# Designing an antibody against a Pseudomonadota transmembrane protein

The target is a transmembrane protein from Pseudomonadota, and the sequence used here may be just one domain of it. Its binding site combines helices and loops, with lysines lying beside aromatic and aliphatic side chains.

Target sequence: MHTRTKKILDFWFKETPPKKRFQRHKDFDALIKKNFLKDYELAGSNEYDDWQDSPLGSLALVILFDQFSRNMFRDDPKAFIQDHKARLIVNDSVYAGFLDEMDQDQRLFMILPLIHSEEITDHDMAYYLLDKFLKDHPGLISIKKSWKDHTLVIKKFHRYPHRNLVLVRKSTPEEIEFLAQPNSSW

The binder is an antibody Fv, which starts as: VH: EVQLVESGGGLVQPGGSLRLSCAASGFTFSDHLMNWVRQAPGKGLEWVGQIENKKFGSTTHYAESVKGRFTISRDDSKNSLYLQMNSLKTEDTAVYYCARTDKKTYNIDYWGQGTTVTVSS VL: DIVMTQTPLSLSVTPGQPASISCKSSQSLVNPGGIINLNWVLQKPGQSPQRLIYEASTRASGVPDRFSGSGSGTDFTLKISRVEAEDVGVYYCMQDGDLTTFGQGTKLEIK

The predicted pose of the binder on its target:
Amino acid sequence: MHTRTKKILDFWFKETPPKKRFQRHKDFDALIKKNFLKDYELAGSNEYDDWQDSPLGSLALVILFDQFSRNMFRDDPKAFIQDHKARLIVNDSVYAGFLDEMDQDQRLFMILPLIHSEEITDHDMAYYLLDKFLKDHPGLISIKKSWKDHTLVIKKFHRYPHRNLVLVRKSTPEEIEFLAQPNSSW
Amino acid sequence: EVQLVESGGGLVQPGGSLRLSCAASGFTFSDHLMNWVRQAPGKGLEWVGQIENKKFGSTTHYAESVKGRFTISRDDSKNSLYLQMNSLKTEDTAVYYCARTDKKTYNIDYWGQGTTVTVSS
Amino acid sequence: DIVMTQTPLSLSVTPGQPASISCKSSQSLVNPGGIINLNWVLQKPGQSPQRLIYEASTRASGVPDRFSGSGSGTDFTLKISRVEAEDVGVYYCMQDGDLTTFGQGTKLEIK
């Protein structure tokens, strides 16, 4: 396993407490940026394409593009600009059988880019993969609840309204009303 | 055995300052996030703030009610947590608890016995 | 800030009878990884608070199985199947998903 792949995966899966992965903290964001911004840039320039030849290399790229991008680029369109690459890697990894070689926690993060998508067909694929690969996850019931809540937003608005300001998208009156309510962003 | 012992409470006038300490033992202090939680007389629990472990930069987070007035710090070599309280108000009168966040479950699992702060003219 | 609302604020229970405490949050406490950021804390008379239940339903070490937590999203419940004299105290729900906030507390007394 490549040294940088191991550092990314150890940081996220061994060194970062699970609850912290979903919290918004400026200094944690800065730590990720300090340690992994160069990896993100190299991955985005296709310097790490050969990481896709293995399950863990693919997972590390997904963490860079889908997770670390959001930590490093708060309130910035760059948080989302590589999401399409993450989803391509997910599709290729499923085709290659790589999820069979991952544990339940790794599988969760491999599938998550599909829930971050504003395309409903990606959500349909996420639920298919959840049923196939996450049935032994200790948090399965809660994951289903959380993902369903995300999908309901995409079904209603066909996008995530909380991204509108950052992406310079004009919110509809219905989206403005939604954004004023609790549970309107993730 | 996990132990958290607060000290430094007392009587102070409004506008004054006070520094609380919490001595920790029975665990690797430097691995844990630490919290201050307070309880005004006859009232419920109110979280004051948290300081992260060294690995995550010892970053502090505060309740809005104390931001700018209170400062949390830690000294890992002394297994000690501190709360510097400035510009004290009568509303700050409370028992102050030191509380540990478990490194695996990432929620508060142990509480100290508390130290009493009274802000009165 | 996430507001935590407990009901009732006071309970008086005959020993051996069940008790139920409700906690509602102003926002969902479930994250995309399936973690529920809801905890229950007990403060017995004259004592410091102690962890009772974490992640909505997991009993802390040493907590009797007559205590159970349930719920997801914004609605949570703590149940005591058979109240004992040692269960007296104030019960708090607590969220730790975005900073930390407590409910108002529910005082449990024995009739």
């Amino acid at each position: 396993m490549h040294t940088r792949t191991k550092k990314i995966l150890d940081f996220w899966f061994k060194e970062t407490p699970p609850k912290k992965r979903f919290q918004r903290h400026k200094d944690f964001d800065a730590l990720i940026k300090k340690n992994f911004l160069k990896d993100y840039e190299l991955a985005g320039s296709n310097e790490y394409d050969d990481w896709q030849d293995s399950p863990l290399g693919s997972l590390a790229l997904v963490i860079l593009f889908d997770q670390f991008s959001r930590n490093m680029f708060r309130d910035d369109p760059k948080a989302f600009i590589q999401d399409h690459k993450a989803r391509l890697i997910v599709n290729d990894s499923v085709y290659a059988g790589f999820l069979d070689e991952m544990d339940q926690d790794q599988r969760l993060f491999m599938i998550l880019p599909l829930i971050h998508s504003e395309e409903i067909t990606d959500h349909d694929m996420a639920y298919y993969l959840l049923d196939k690969f996450l049935k032994d996850h200790p948090g399965l019931i809660s994951i289903k609840k959380s993902w369903k809540d995300h999908t309901l937003v995409i079904k209603k608005f066909h996008r995530y309204p909380h991204r509108n300001l950052v992406l310079v998208r004009k919110s509809t009156p219905e989206e403005i009303e939604f954004l004023a309510q609790p549970n309107s962003s993730w | 055995e996990v132990q958290l012992v607060e000290s430094g409470g007392g009587l102070v006038q409004p506008g004054g300052s006070l520094r609380l300490s919490c001595a920790a033992s029975g665990f690797t202090f430097s691995d844990h996030l630490m919290n201050w939680v307070r309880q005004a007389p006859g009232k419920g629990l109110e979280w004051v703030g948290q300081i992260e472990n060294k690995k995550f930069g010892s970053t502090t987070h505060y309740a809005e009610s104390v931001k700018g007035r209170f400062t949390i710090s830690r000294d890992d070599s002394k297994n000690s947590l501190y709360l510097q309280m400035n510009s004290l108000k009568t509303e700050d009168t409370a028992v102050y608890y030191c509380a540990r966040t478990d490194k695996k479950t990432y929620n508060i699992d142990y509480w100290g016995q508390g130290t009493t702060v009274t802000v009165s003219s | 800030d996430i507001v935590m609302t407990q009901t009732p604020l006071s309970l008086s229970v005959t020993p051996g009878q069940p008790a139920s405490i409700s906690c509602k949050s102003s926002q969902s406490l479930v994250n995309p990884g399936g973690i529920i950021n809801l905890n229950w804390v007990l403060q017995k008379p004259g004592q410091s608070p102690q962890r009772l239940i974490y992640e909505a339903s997991t009993r802390a070490s040493g907590v009797p199985d007559r205590f159970s937590g349930s719920g997801s999203g914004t609605d949570f419940t703590l149940k005591i199947s058979r109240v004992e004299a040692e269960d007296v105290g104030v019960y708090y729900c607590m969220q730790d998903g975005d900073l930390t906030t407590f409910g108002q507390g529910t005082k449990l007394e024995i009739k």

Nothing here is measured: every structure and outcome is a prediction. Residues are numbered sequentially along each chain, not by an antibody scheme.

In the starting model, the heavy-chain loops CDR-H2 and CDR-H3 meet the target between Glu15 and Leu31. Light-chain CDR-L1 spans target Phe22 and the helix carrying Ser146, while CDR-L3 forms a salt bridge with target Lys19. Each variant is built on and compared with the current lead, the best design so far.

## CDR-L1 and CDR-H2

What does light-chain p.Asn31Tyr do in CDR-L1? The variant ranks far worse. Asn31 rests against target Phe22 and hydrogen-bonds through its backbone to target Ser146. With tyrosine there is no reliable binding pose, perhaps because the ring cannot fit where the small amide sits.

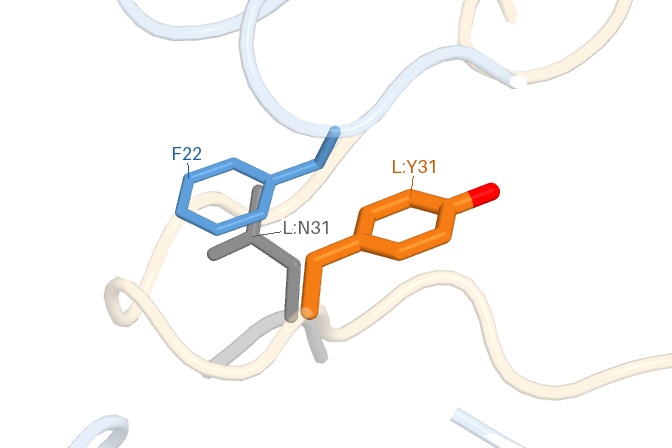
Light-chain p.Asn31Tyr beside target Phe22, with the old side chain gray, the new one orange and the target blue. Dashes in these pictures mark polar contacts in a single prediction; a bond that most other predictions lack is treated as absent in the text.

How does heavy-chain p.Phe56Asp in CDR-H2 fare together with light-chain p.Leu99Tyr in CDR-L3? The pair ranks better and becomes the current lead. Phe56 lies against target Pro17, Lys20, Phe28 and Leu31, whereas aspartate forms a salt bridge with Lys20, which heavy-chain Glu52 gives up. Neither residue at light-chain 99 touches the target consistently, but heavy-chain Tyr106 and light-chain Gly97 gain contacts with target Gln23. Neither mutation can be credited alone.

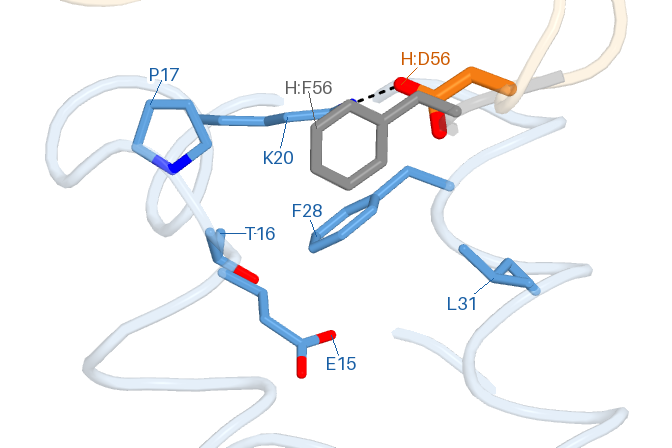
Heavy-chain p.Phe56Asp among target Pro17, Lys20, Phe28 and Leu31.

What follows from light-chain p.Gly33Phe in CDR-L1? The result is a far poorer predicted binder. The glycine only grazes target Phe22, Leu108, His137 and Ile143, and with phenylalanine the antibody cannot be placed with confidence. The loop may need glycine's small size or its backbone freedom.

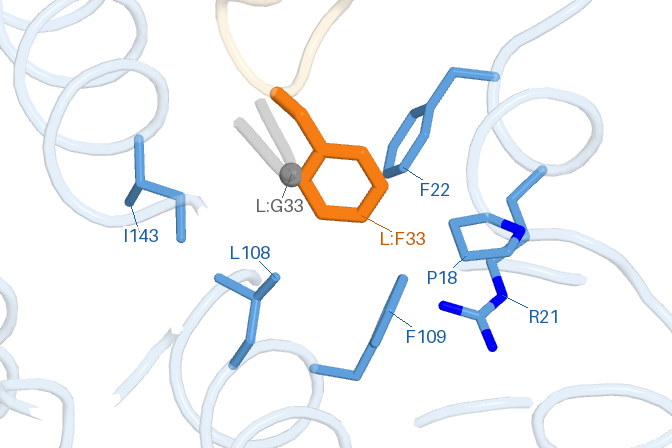
Light-chain p.Gly33Phe near target Phe22, Leu108 and Ile143.

And if the same loop takes light-chain p.Ile35Trp and p.Ile36His together? This variant ranks far worse. Ile35 contacts target Pro18 and Lys19, and Ile36 meets target Ser142. Their aromatic replacements yield no dependable pose. Added bulk is a plausible cause, though either mutation could be responsible.

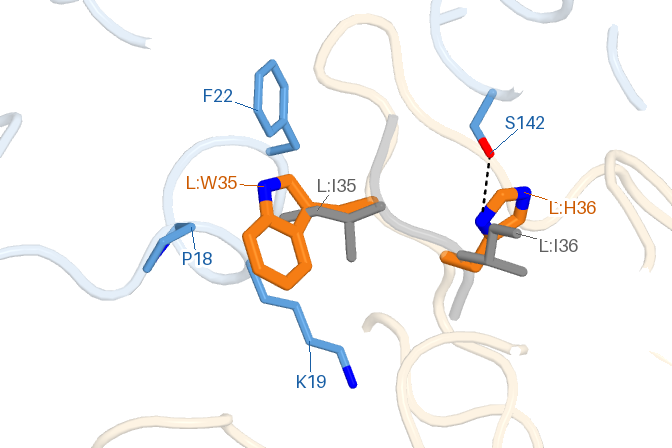
Light-chain p.Ile35Trp and p.Ile36His with target Pro18, Lys19, Phe22 and Ser142.

What happens when heavy-chain p.Thr59Arg accompanies light-chain p.Asn31Tyr? The modelled interface deteriorates sharply. In the current lead, Thr59 of CDR-H2 hydrogen-bonds to target Asp27, and Asn31 engages target Phe22 and Ser146. Arginine could in principle pair with that aspartate, but no trustworthy pose emerges. Since the tyrosine alone has a similar effect on the starting design, the arginine's role is unknown.

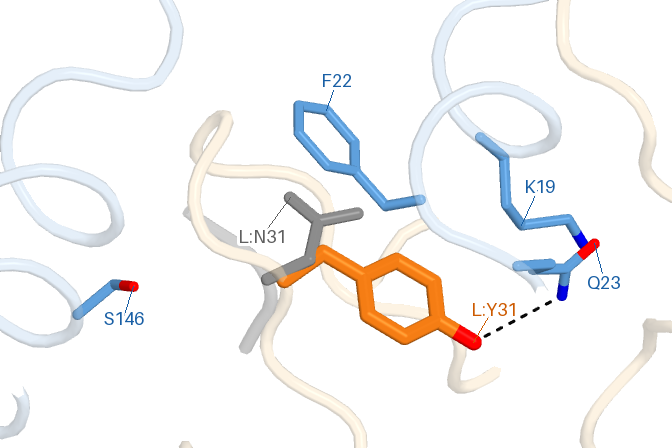
Light-chain p.Asn31Tyr amid target Lys19, Phe22, Gln23 and Ser146.

How does CDR-L1 respond to light-chain p.Pro32Phe? The variant ranks about the same, and the current lead keeps proline. Phenylalanine preserves the contact with target Phe22 and the backbone hydrogen bond to Trp147, and also reaches target Leu112, Ile115, His116, His150 and Trp186. This largely hydrophobic pocket appears to accept a ring, and the contacts do not explain why filling it brings no gain.

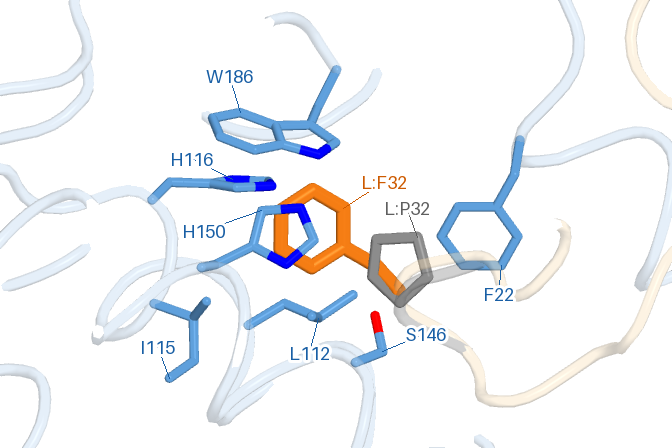
Light-chain p.Pro32Phe among target Phe22, Leu112, Ile115, His116, His150 and Trp186.

What about light-chain p.Asn31His? It ranks far worse. Asparagine's contacts with target Phe22 and Ser146 give way to an uncertain pose. Histidine is smaller than tyrosine and can hydrogen-bond, so polarity alone seems insufficient here.

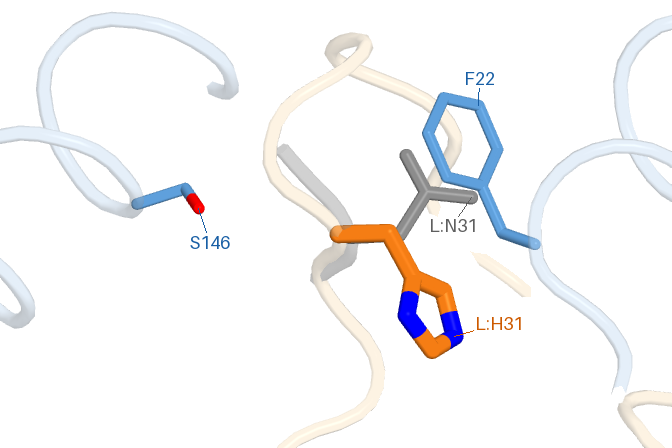
Light-chain p.Asn31His with target Phe22 and Ser146.

## The surface around target Gln23

What comes of light-chain p.Asn37Phe, farther along CDR-L1? The modelled interface improves, and the mutation is carried forward. Asparagine touches only target Lys19, while phenylalanine also covers Phe22 and Gln23. Light-chain Ile35 now reaches target Phe22 and light-chain Pro32 reaches target His150, although some contacts with the target's Pro182 loop disappear. The nonpolar ring probably suits a surface built from an aromatic ring and the carbon stems of lysine and glutamine.

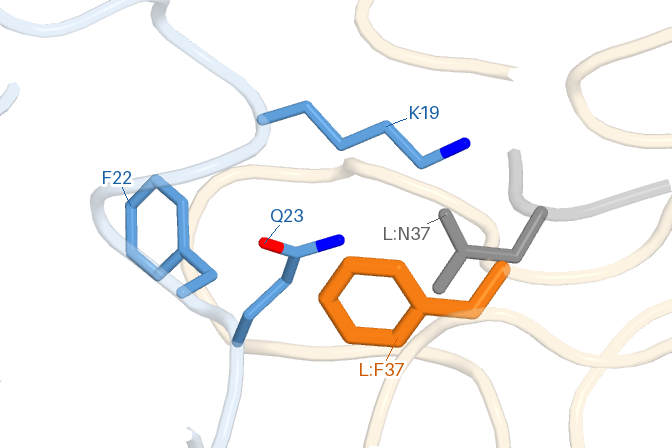
Light-chain p.Asn37Phe with target Lys19, Phe22 and Gln23.

Does light-chain p.Gly97Ser in CDR-L3 change the ranking? It gives a poorer predicted binder, so glycine stays. Both residues make the same backbone-to-backbone hydrogen bond with target Arg24. Serine adds no new interaction, and the contacts leave the decline unexplained.

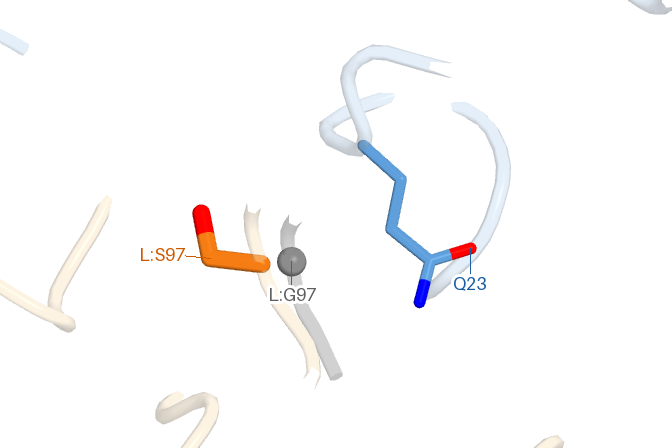
Light-chain p.Gly97Ser beside target Gln23.

What does adding a hydroxyl through light-chain p.Phe37Tyr do? The variant ranks far worse. Tyrosine still lies against target Lys19 and Gln23 and gains a hydrogen bond to the Lys19 backbone. However, both it and light-chain Ile35 lose target Phe22, while light-chain Pro32 trades target His150 for Phe22. Satisfying the hydroxyl may pull the ring out of a more valuable hydrophobic arrangement.

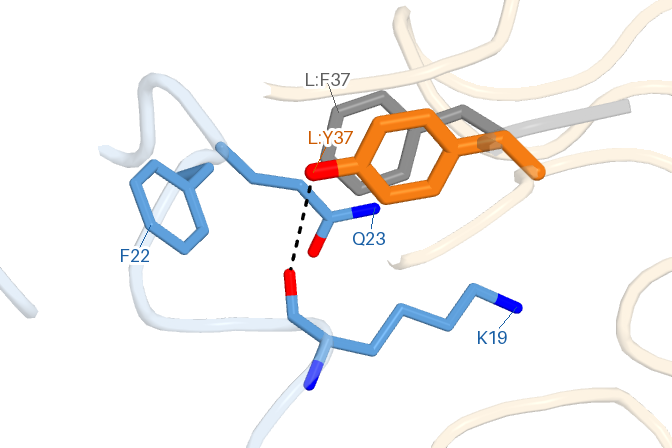
Light-chain p.Phe37Tyr near target Lys19, Phe22 and Gln23.

How does light-chain p.Asp98Glu fare in CDR-L3? It is a better predicted binder and becomes the current lead. Aspartate scarcely reaches target Arg24 and His25, whereas glutamate settles against Arg24. The extra methylene probably supplies the reach. A negative charge should also suit the arginine, although no salt bridge is modelled.

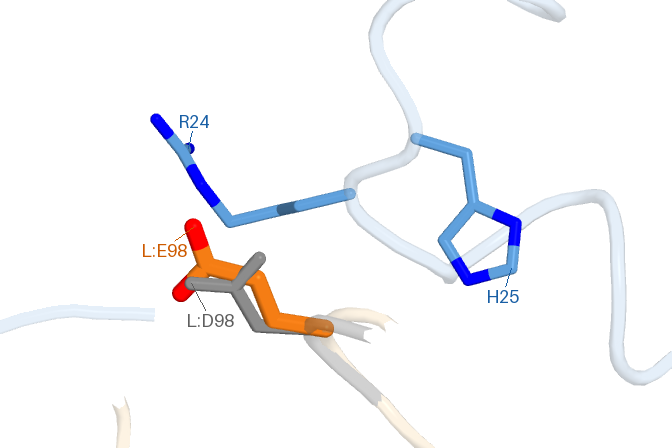
Light-chain p.Asp98Glu with target Arg24 and His25.

## Across the target's Pro17 to Leu31 stretch

What happens when heavy-chain p.Asp56Phe restores the starting residue in CDR-H2? The variant ranks better and takes over as the current lead. Aspartate's salt bridge with target Lys20 gives way to ring contacts with Pro17, Lys20, Phe28 and Leu31. Heavy-chain Glu52 no longer sits close to the like-charged target Asp27, whose backbone gains a hydrogen bond from light-chain Tyr99. This patch seems to prefer hydrophobic cover. Tyr99 may therefore account for the earlier paired gain, though it is never tested alone and the background has since changed.

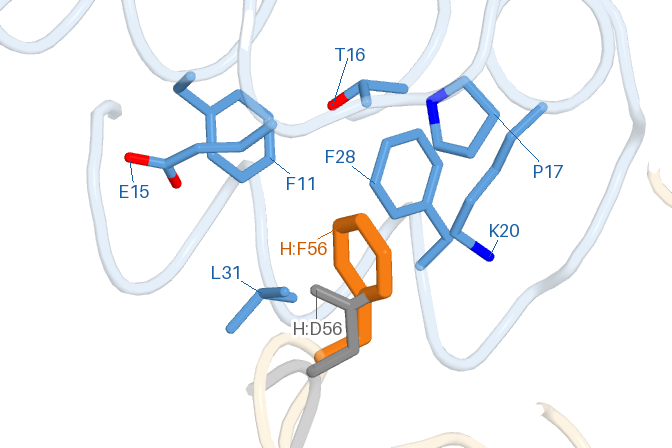
Heavy-chain p.Asp56Phe among target Phe11, Pro17, Lys20, Phe28 and Leu31.

What is the effect of an acid in CDR-L1, light-chain p.Phe37Asp? The modelled interface deteriorates greatly. Aspartate touches target Lys19 without forming a salt bridge and loses the ring's contacts with Phe22 and Gln23. Light-chain Ile35 also leaves target Phe22, as in the Tyr37 variant, again suggesting that this hydrophobic cluster matters.

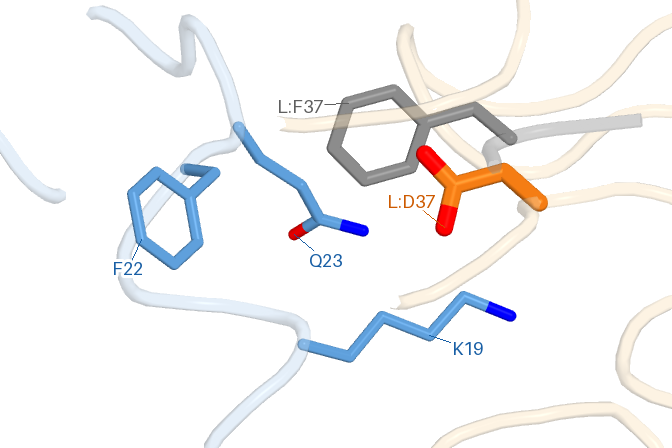
Light-chain p.Phe37Asp beside target Lys19, Phe22 and Gln23.

How does a flexible side chain, introduced by light-chain p.Asn31Met, compare? It makes a far poorer predicted binder. Methionine keeps the contact with target Phe22, but the backbone hydrogen bond to target Ser146 is gone. Taken with tyrosine and histidine, this suggests that compact asparagine supports a loop shape that larger residues disturb.

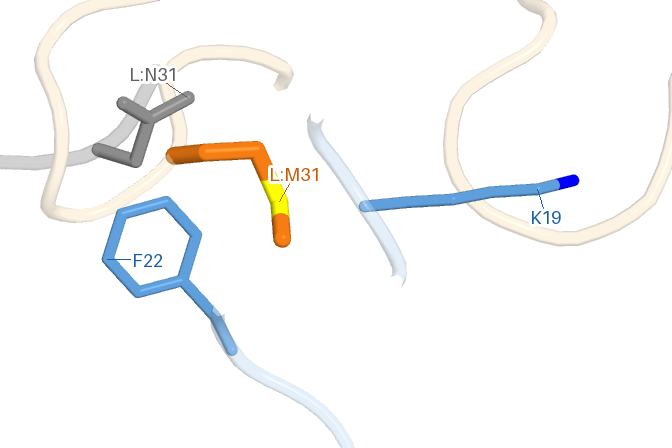
Light-chain p.Asn31Met near target Lys19 and Phe22, with the old binder laid onto the new pose.

What do light-chain p.Ile35Lys and p.Glu98Trp do together? They rank far worse. Position 35 exchanges target Lys19 and Phe22 for Pro18, and position 98 leaves target Arg24 and merely brushes Gln23. The antibody shifts, and heavy-chain Tyr106 loses its hold on target Lys19. Repulsion between lysines or the bulk of tryptophan could contribute, but their effects cannot be separated.

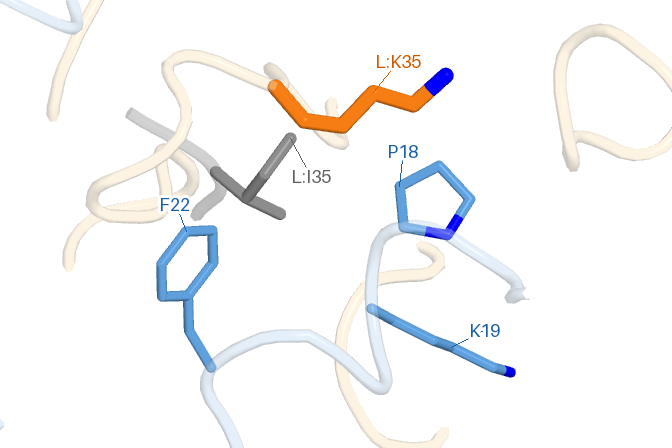
Light-chain p.Ile35Lys with target Pro18, Lys19 and Phe22.

Where does light-chain p.Gly97Asn leave the design? The ranking is essentially unchanged, and the current lead stands. Asparagine keeps the backbone pairing with target Arg24 and adds hydrogen bonds to the Arg24 backbone and to target His25. These may just offset a cost of replacing glycine, which serine would pay without compensation.

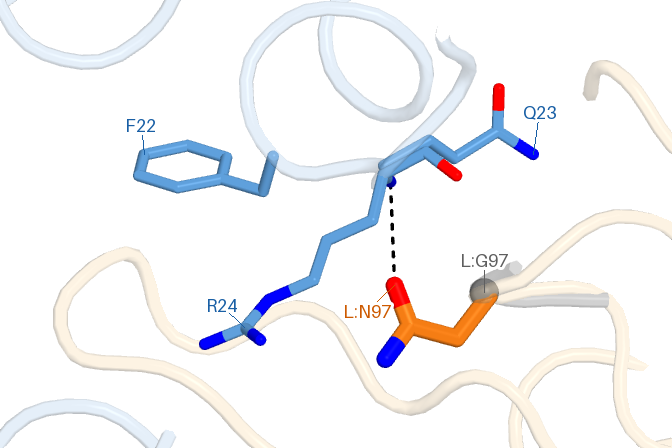
Light-chain p.Gly97Asn beside target Phe22, Gln23 and Arg24.

## The whole interface

The best design carries light-chain p.Asn37Phe, p.Asp98Glu and p.Leu99Tyr, with heavy-chain Phe56 restored. It ranks far better than the start, and its interface is predicted with confidence.

Its sequence is: VH: EVQLVESGGGLVQPGGSLRLSCAASGFTFSDHLMNWVRQAPGKGLEWVGQIENKKFGSTTHYAESVKGRFTISRDDSKNSLYLQMNSLKTEDTAVYYCARTDKKTYNIDYWGQGTTVTVSS VL: DIVMTQTPLSLSVTPGQPASISCKSSQSLVNPGGIIFLNWVLQKPGQSPQRLIYEASTRASGVPDRFSGSGSGTDFTLKISRVEAEDVGVYYCMQDGEYTTFGQGTKLEIK

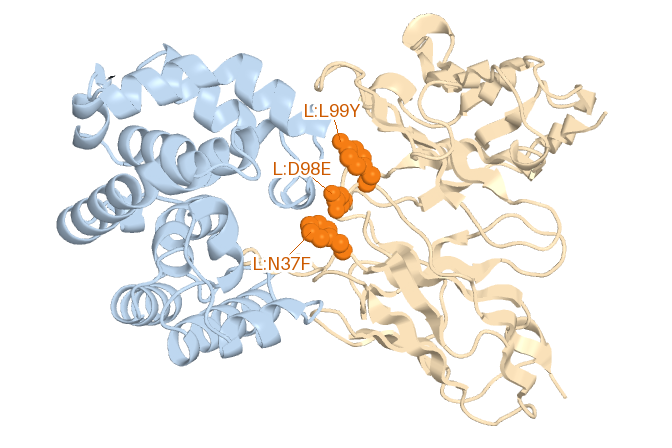
The final complex, with the target pale blue, the binder pale orange and side chains that differ from the start as orange spheres.

The predictions favor nonpolar rings at two places: heavy-chain Phe56 against target Pro17, Phe28 and Leu31, and light-chain Phe37, alongside Ile35, against target Lys19 and Phe22. They also favor glutamate's reach at light-chain 98, beside target Arg24.

Polar contacts surround these anchors in the final model. Heavy-chain Glu52 and light-chain Asp96 form salt bridges with target Lys20 and Lys19, respectively, and heavy-chain Tyr106 lies across both lysines. Heavy-chain Thr59 and light-chain Tyr99 hydrogen-bond to target Asp27. None of these is tested in isolation.

Elsewhere, the predictions favor keeping light-chain Asn31, Gly33 and Gly97. They argue against larger residues at light-chain 31 or 33, and against giving position 37 a hydroxyl or a negative charge. Extra contacts from light-chain 32 or 97 bring no clear predicted gain, so the priority is to cover the target's hydrophobic patches while keeping the small residues of CDR-L1 in place.